Scientist: The target is the bacterial mRNA interferase YafQ: MKHIRRSTQFKKDYKGAKKSGKNLAELQKVIYQLAAGKQLEPSYNDHPLLGNYRGCRECHIEPDWLLIYKTKETELALVRTGSHSELF

The starting nanobody, numbered sequentially along its chain, is: EVKLVESGGGLVQPGGSLRLSCAASGFTISNYILGWYRQTPGKQRDLVADINQGGITSYGDSVKGRFTISRDNTKNTVYLQMNSLKPEDTAVYYCAAFEPSENLGFYWGQGTQVTVSS

Predicted complex (target, then binder):
Amino acid sequence: MKHIRRSTQFKKDYKGAKKSGKNLAELQKVIYQLAAGKQLEPSYNDHPLLGNYRGCRECHIEPDWLLIYKTKETELALVRTGSHSELF
Amino acid sequence: EVKLVESGGGLVQPGGSLRLSCAASGFTISNYILGWYRQTPGKQRDLVADINQGGITSYGDSVKGRFTISRDNTKNTVYLQMNSLKPEDTAVYYCAAFEPSENLGFYWGQGTQVTVSS
């Protein structure tokens, strides 16, 4: 079971998703699964990132709603969430 | 004040059963993901079972078919029915609730000891 850490920008991204009416329950479900050490369903298309997000992974809450995160042995760091155009 | 209180632990013989209860106060469990975790000395807390807001459950491989998690939102309580207990089930069992807010945190109980021994 991993400790969840949120970046300052993730907190802002989260509030933005809430204001835009996103289904936060689905995001929370995915975050829970990652923190609990569960394997995500293939439909989330979980994969590593390169470039500016080197060392991070992304998964798709929806086709154009991403969660960018980083895992360590005891920590889940939440980096960003939002659309592809917002994050890249 | 948010609080989770486990009860129902104890000493039981192999093959026996126990039912754990976790009463929540300071919040309503209906919108939370709830779970049971267990820990032996020197190891991390392992997921035993969890149940989401819609009643969908999952179980650790070692307890599938023997343990059942349930929730009663009207009593603000989550349960773990443990059947066919084995010595390897000996651990401290913790109730947990995953917060449905931007804080994204876990609330934990203080734990209840389960000992399976002859």
């Amino acid at each position: 079971m991993k400790h969840i850490r949120r970046s300052t920008q993730f907190k802002k991204d989260y509030k933005g998703a809430k204001k835009s009416g996103k289904n936060l329950a689905e995001l929370q479900k995915v975050i829970y699964q990652l923190a609990a050490g569960k394997q995500l369903e293939p439909s989330y298309n979980d994969h590593p990132l390169l470039g500016n997000y080197r060392g991070c992974r992304e998964c798709h809450i929806e086709p154009d709603w991403l969660l960018i995160y980083k895992t360590k042995e005891t920590e889940l760091a939440l980096v960003r969430t939002g659309s592809h155009s917002e994050l890249f | 004040e948010v609080k989770l209180v486990e009860s129902g632990g104890g000493l039981v013989q192999p093959g026996g059963s126990l039912r754990l209860s976790c009463a929540a106060s300071g919040f309503t469990i209906s919108n939370y993901i709830l779970g049971w975790y267990r820990q032996t000395p020197g190891k991390q807390r392992d997921l035993v079972a969890d149940i989401n807001q819609g009643g969908i459950t999952s179980y650790g491989d070692s307890v599938k078919g023997r343990f059942t998690i349930s929730r009663d939102n009207t009593k603000n309580t989550v349960y773990l029915q443990m059947n066919s207990l084995k010595p390897e089930d000996t651990a401290v069992y913790y109730c947990a609730a995953f917060e449905p807010s931007e804080n994204l945190g876990f609330y934990w109980g203080q734990g209840t000891q389960v000992t399976v021994s002859s």

Every structure and outcome here reflects how a computational model sees the interface, and none is a laboratory measurement.

What does D50A/S101P do to the nanobody?

Colleague: It scores far below the starting design, with no reliable placement on the target. In CDR2, D50 lies against target Y32, hydrogen-bonds to it and forms a salt bridge with target K38. Alanine cannot supply those polar bonds, though proline at 101 might also distort CDR3.

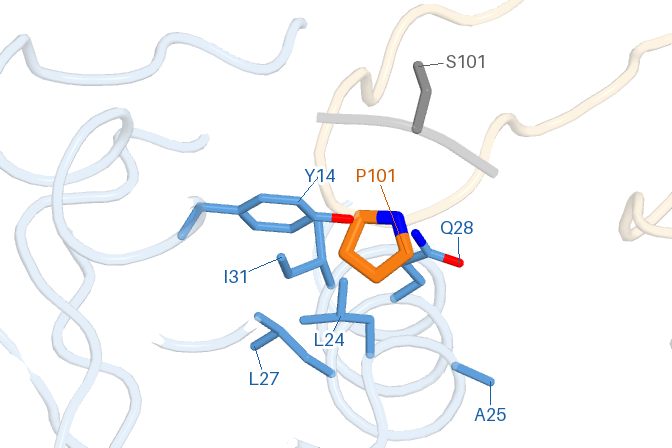
S101P overlaid on the starting pose near target Y14 and Q28, with the old side chain gray, the new one orange and target residues blue. Dashes in these pictures mark polar contacts in a single prediction; the text follows the consensus of the predictions, so the two can differ.

Scientist: Back on the starting design, how does I33D/S58R/N103L fare?

Colleague: The modelled interaction gets much weaker, and its geometry is uncertain. Aspartate puts a charge where CDR1's I33 meets target Y32, while arginine replaces a CDR2 serine that hydrogen-bonds to target K38 and could repel that lysine. N103 only grazes target R6, but its substitution may contribute too.

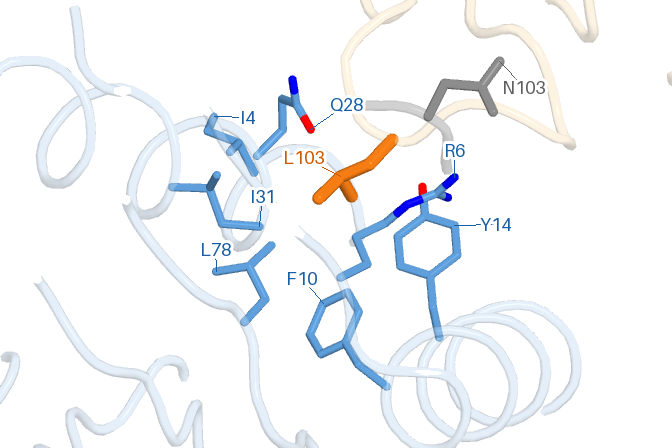
N103L with target residues including R6, F10 and Y14.

Scientist: What about F98Y/N103W, both in CDR3?

Colleague: That variant is predicted to bind far worse, with no dependable pose. Binder F98 rests against target Q28 and Y32, where an added hydroxyl may not fit. The bulk of tryptophan at 103 is another possible cause.

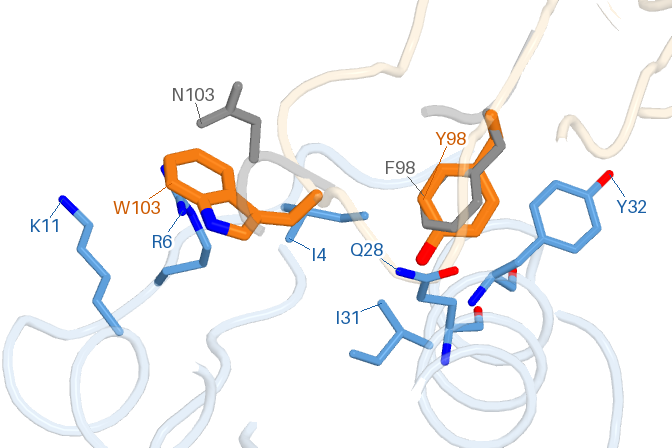
F98Y/N103W overlaid on the starting pose, near target R6, Q28 and Y32.

Scientist: And I33V/D50E/S101M?

Colleague: It underperforms badly in silico, and the new contacts cannot be trusted. Valine shortens one partner of target Y32, and glutamate lengthens another. Keeping the negative charge at 50 is not enough in this combination, perhaps because reach matters, although methionine at 101 complicates that reading.

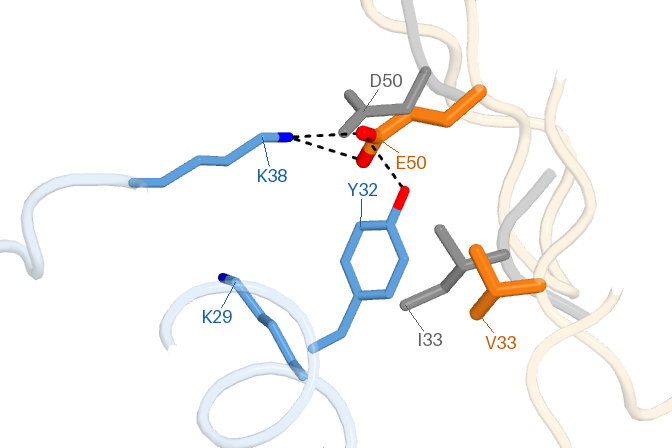
I33V/D50E beside target K29, Y32 and K38.

Scientist: What happens with L104G alone?

Colleague: The modelled interface deteriorates sharply, leaving no convincing arrangement. This CDR3 leucine nestles against target Q28 and I31. Glycine removes that nonpolar surface and makes the backbone more flexible, either of which could explain why the prediction depends so much on L104.

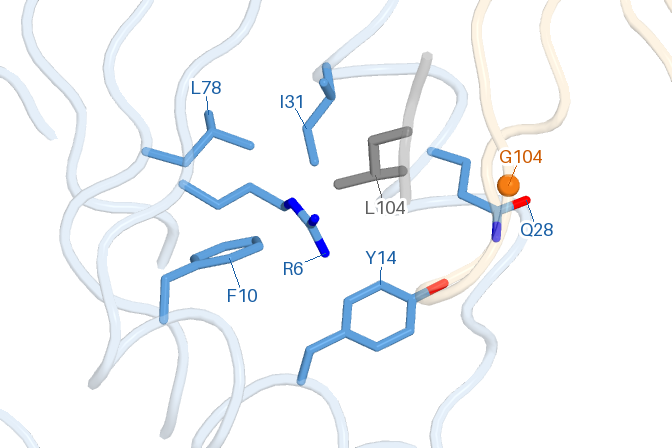
L104G overlaid on the starting pose, near target Y14, Q28 and I31.

Scientist: How does D50I/N103Q/F106V compare?

Colleague: It scores far below the starting design and has no credible docking. Isoleucine cannot reproduce D50's polar bonds to target Y32 and K38. Valine probably cannot span target M1, I4, Y32 and A35 as the ring of CDR3's F106 does. The separate costs are unknown.

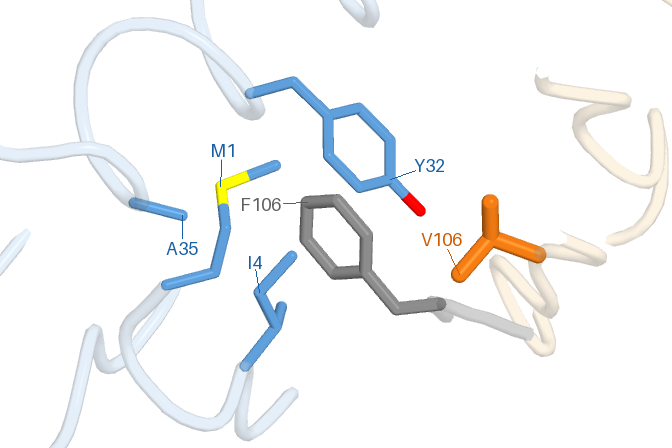
F106V among target M1, I4, Y32 and A35.

Scientist: What comes of P100L/S101V in CDR3?

Colleague: Predicted binding is worse. Where proline only brushes target Q28, L100 sits against it and makes a backbone hydrogen bond to target Y14. However, V101 merely skims target Y14 and K18, and binder E102 loses its packing against Y14. The new contacts may come at the expense of the loop's overall fit.

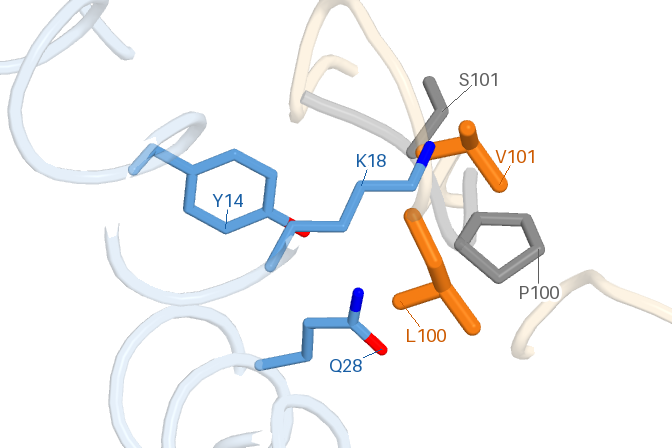
P100L/S101V near target Y14, K18 and Q28.

Scientist: And I29V in CDR1?

Colleague: The modelled interaction is essentially unchanged. Neither residue keeps a steady contact with the target, and trimming a methyl group appears tolerated. The starting design remains the current lead.

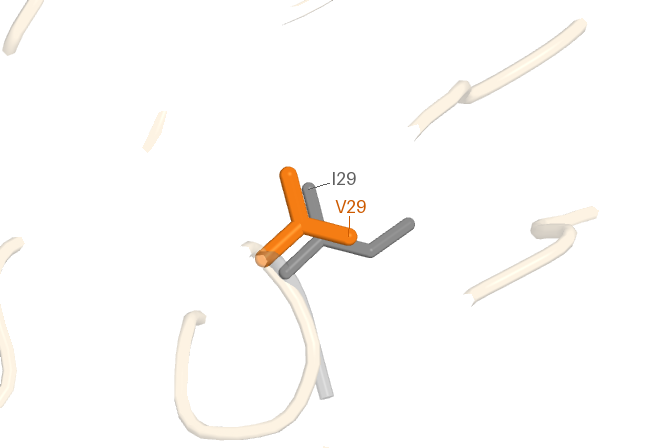
I29V, with no target residue close enough to draw.

Scientist: What does S58E/F98Q/L104W give?

Colleague: A much weaker modelled interaction, without a trustworthy pose. Glutamate might in principle pair with target K38, but glutamine removes the aromatic ring beside target Q28 and Y32, and tryptophan may crowd the leucine's place by target I31. None is tested separately here.

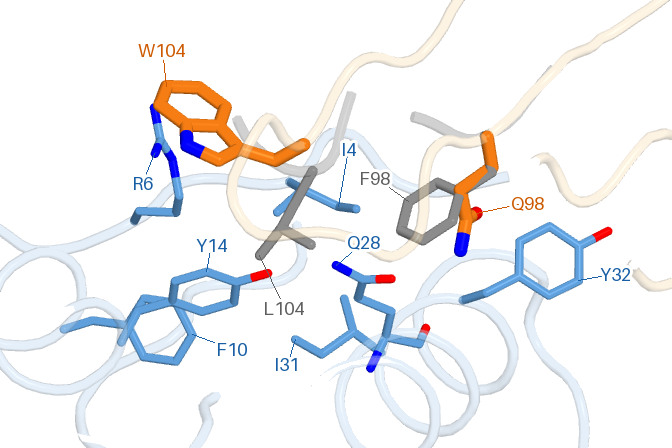
F98Q/L104W overlaid on the starting pose, near target Q28, I31 and Y32.

Scientist: How about I33V/D50W?

Colleague: It is predicted to bind far worse, and its position on the target is unresolved. Both original residues touch target Y32. Tryptophan removes the charge that pairs with target K38 and adds a large ring, while valine may offer Y32 less surface.

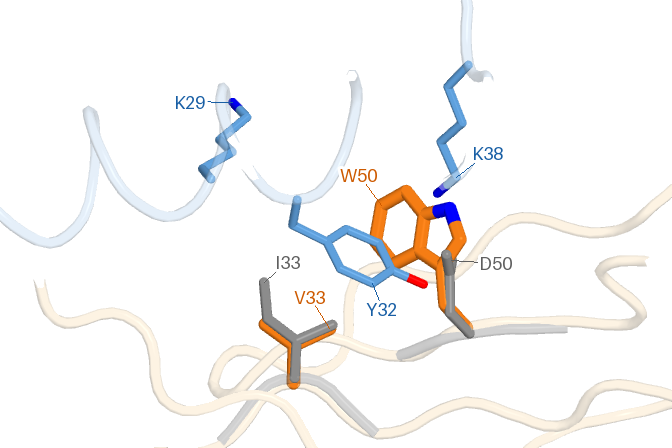
I33V/D50W overlaid on the starting pose, beside target K29, Y32 and K38.

Scientist: And S58Y/F98L/N103D?

Colleague: This variant falls far below the current lead in silico, with no clear binding mode. Leucine stays hydrophobic but lacks F98's flat face for target Y32, and tyrosine may be too large to replace serine beside target K38. Any attraction between D103 and target R6 is conjecture.

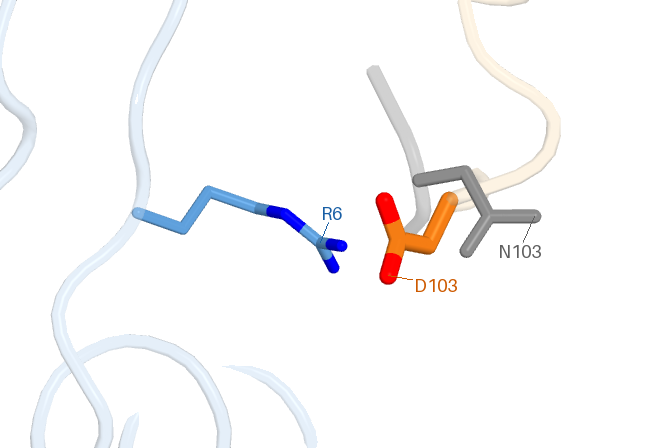
N103D overlaid on the starting pose, beside target R6.

Scientist: What is the result of S101T/G105R in CDR3?

Colleague: The modelled interface improves, and this becomes the current lead. The contacts do not explain why: T101 brushes target Y14 and Q28 just as serine does, and position 105 has no persistent target contact before or after. Adding a branched residue and replacing glycine might restrain the loop.

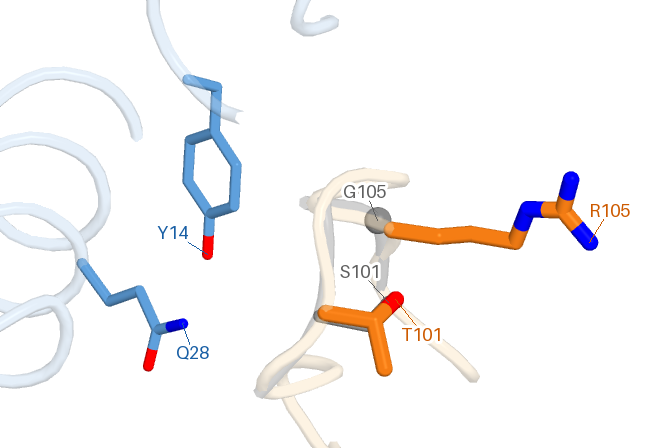
S101T/G105R with target Y14 and Q28.

Scientist: Building on that, what does T101Y do?

Colleague: It underperforms the current lead in silico, so threonine stays. Y101 gains a backbone hydrogen bond to target Y14, which now lies against binder L104 instead of E102. As with P100L/S101V, a new bond to Y14 accompanies the loss of E102's packing, suggesting an unfavorable trade.

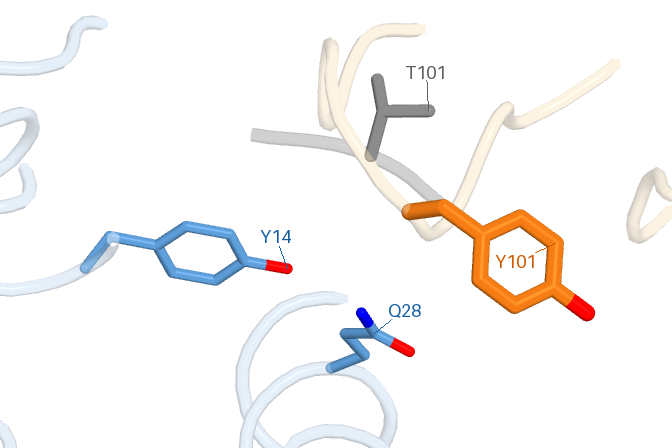
T101Y beside target Y14 and Q28.

Scientist: How does L34M/I56T/N103Y turn out?

Colleague: It is predicted to bind better and becomes the current lead. Position 34 in CDR1 and position 56 in CDR2 make no lasting target contact with either side chain, and Y103 only grazes target R6, as asparagine does. The contacts neither explain the gain nor identify which substitution brings it.

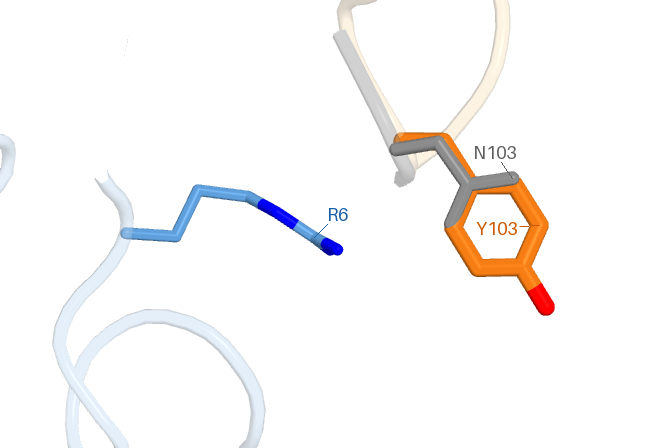
N103Y beside target R6.

Scientist: With those carried forward, what about I33V/S58T/F106Y?

Colleague: The modelled interaction gets much weaker, although most contacts survive. V33 still meets target Y32, and T58 keeps the hydrogen bond to target K38 while adding packing. Y106 loses target A35, binder Q44 loses its packing with target T74, and binder L104 gains target I4. The hydroxyl at 106 may disturb a snug nonpolar fit, but the other substitutions could share responsibility.

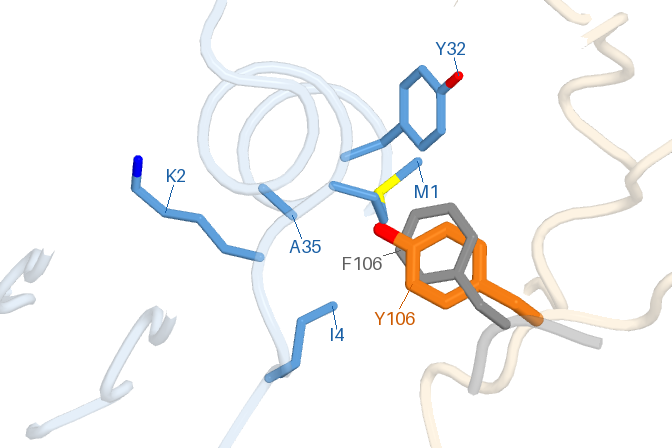
F106Y among target M1, I4, Y32 and A35.

Scientist: And P100S/F106G?

Colleague: It scores far below the current lead, with no reliable placement. Glycine removes the whole side chain that covers target M1, I4, Y32 and A35. P100 has little contact with target Q28, but replacing its rigid ring may further loosen CDR3.

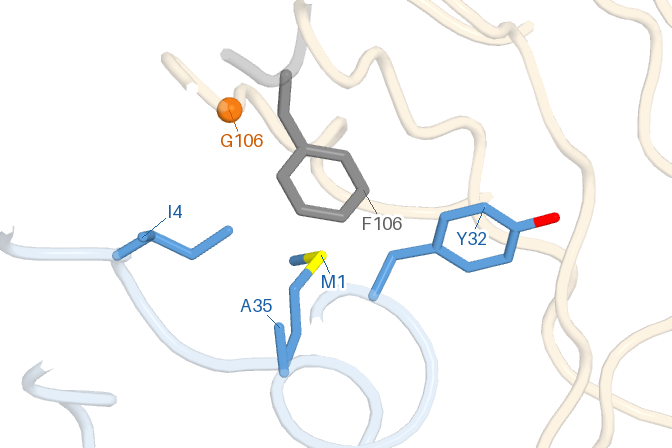
F106G with target M1, I4, Y32 and A35.

Scientist: What does F98V do by itself?

Colleague: The modelled interface deteriorates severely, and the pose becomes uncertain. In the current lead, F98 reaches target I4, Q28 and Y32. Valine is also hydrophobic, so the size and shape of the ring probably matter. That fits the earlier variants carrying glutamine or leucine here, while the tyrosine variant cautions that an aromatic ring may not suffice.

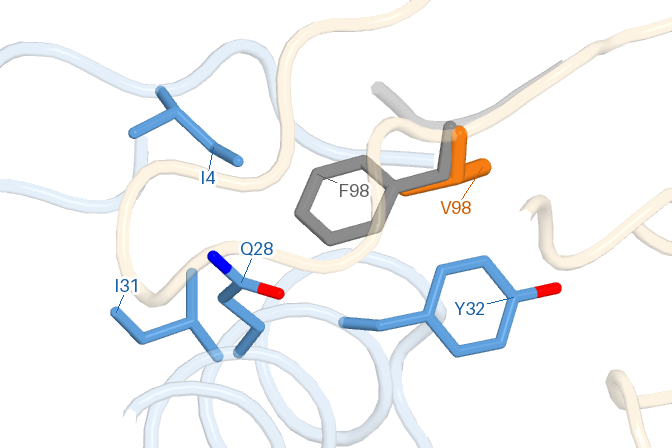
F98V overlaid on the current lead's pose, near target I4, Q28, I31 and Y32.

Scientist: How does T101S/Y103P fare?

Colleague: Predicted binding is far worse. P103 gains a backbone hydrogen bond to target R6, while binder E102 exchanges its own backbone bond to R6 for a salt bridge. Binder L104 leaves target I31 and picks up target Y14. Proline may reshape the loop unfavorably, though reverting 101 to serine could also cost something.

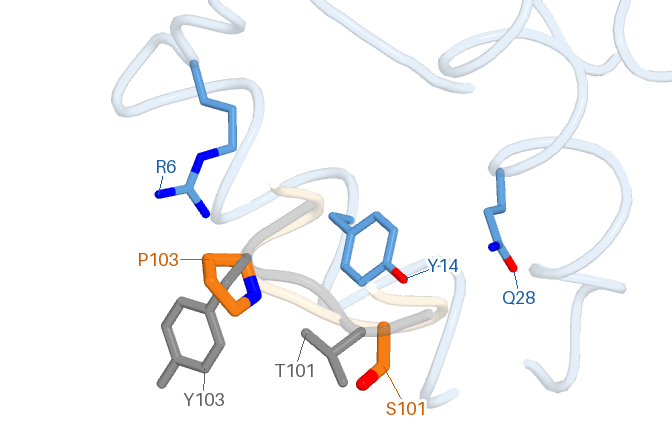
T101S/Y103P near target R6, Y14 and Q28.

Scientist: What happens with I29V on the current lead?

Colleague: It outperforms that design in silico and is kept. Position 29 still has no stable target contact, but framework L47 now rests against target K38, and binder L104 against target R6. The smaller side chain may let the loops settle differently. Since I29V makes no appreciable difference in the starting design, its benefit seems to depend on the intervening substitutions.

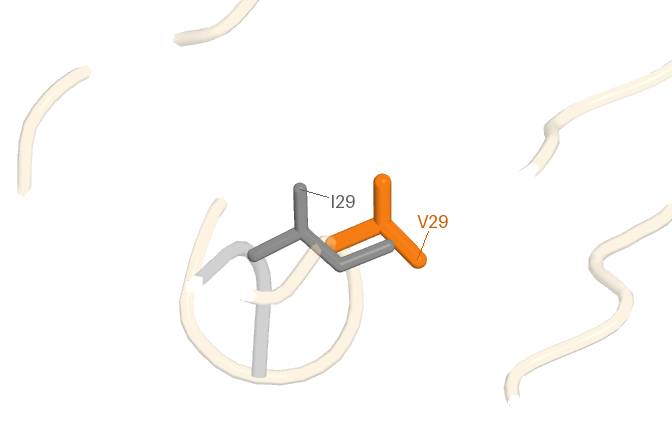
I29V, with no target residue near enough to appear.

Scientist: Which design is best overall?

Colleague: The one carrying I29V/L34M/I56T/S101T/N103Y/G105R. It scores far above the starting design, and its interface is confidently predicted. Its sequence is: EVKLVESGGGLVQPGGSLRLSCAASGFTVSNYIMGWYRQTPGKQRDLVADINQGGTTSYGDSVKGRFTISRDNTKNTVYLQMNSLKPEDTAVYYCAAFEPTEYLRFYWGQGTQVTVSS

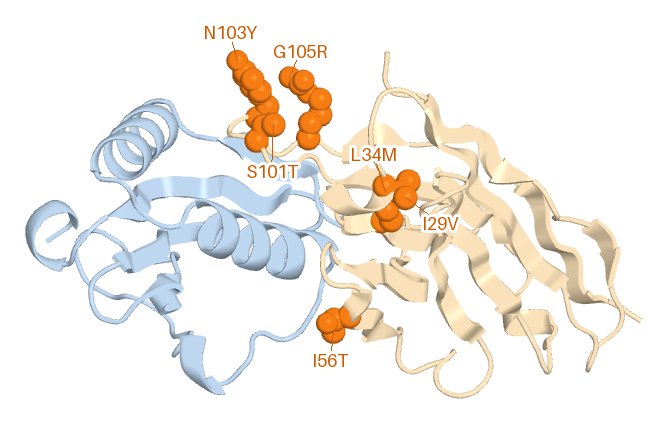
The whole final complex, with the target pale blue, the binder pale orange and side chains that differ from the start as orange spheres.

Scientist: So what does this target want from a binder?

Colleague: The predictions favor close hydrophobic packing around target Y32 and the neighboring M1, I4, Q28, I31 and A35. CDR3 supplies phenylalanines at 98 and 106 and leucine at 104, and CDR1 adds isoleucine at 33. Single substitutions support F98 and L104, while the case for F106 and I33 rests on contacts and combined changes.

They also favor short polar side chains in CDR2: aspartate at 50 for target Y32 and K38, and serine at 58 for K38, again judged from combinations. Binder E102 holds target R6 through a backbone hydrogen bond and lies against target Y14. The framework contributes too, though no variant changes it. Y37 hydrogen-bonds to target Y32, and joins R45 and W108 in engaging target M1. Q44 meets target E73 and T74, and L47 meets target K38.

The predictions argue against shrinking or enlarging the central hydrophobic side chains, adding polar groups to them, or gaining a hydrogen bond at the expense of existing CDR3 packing. They favor leaving that core intact and adjusting positions with little or no target contact, here T101 with R105, then M34 with T56 and Y103, and V29 in their company.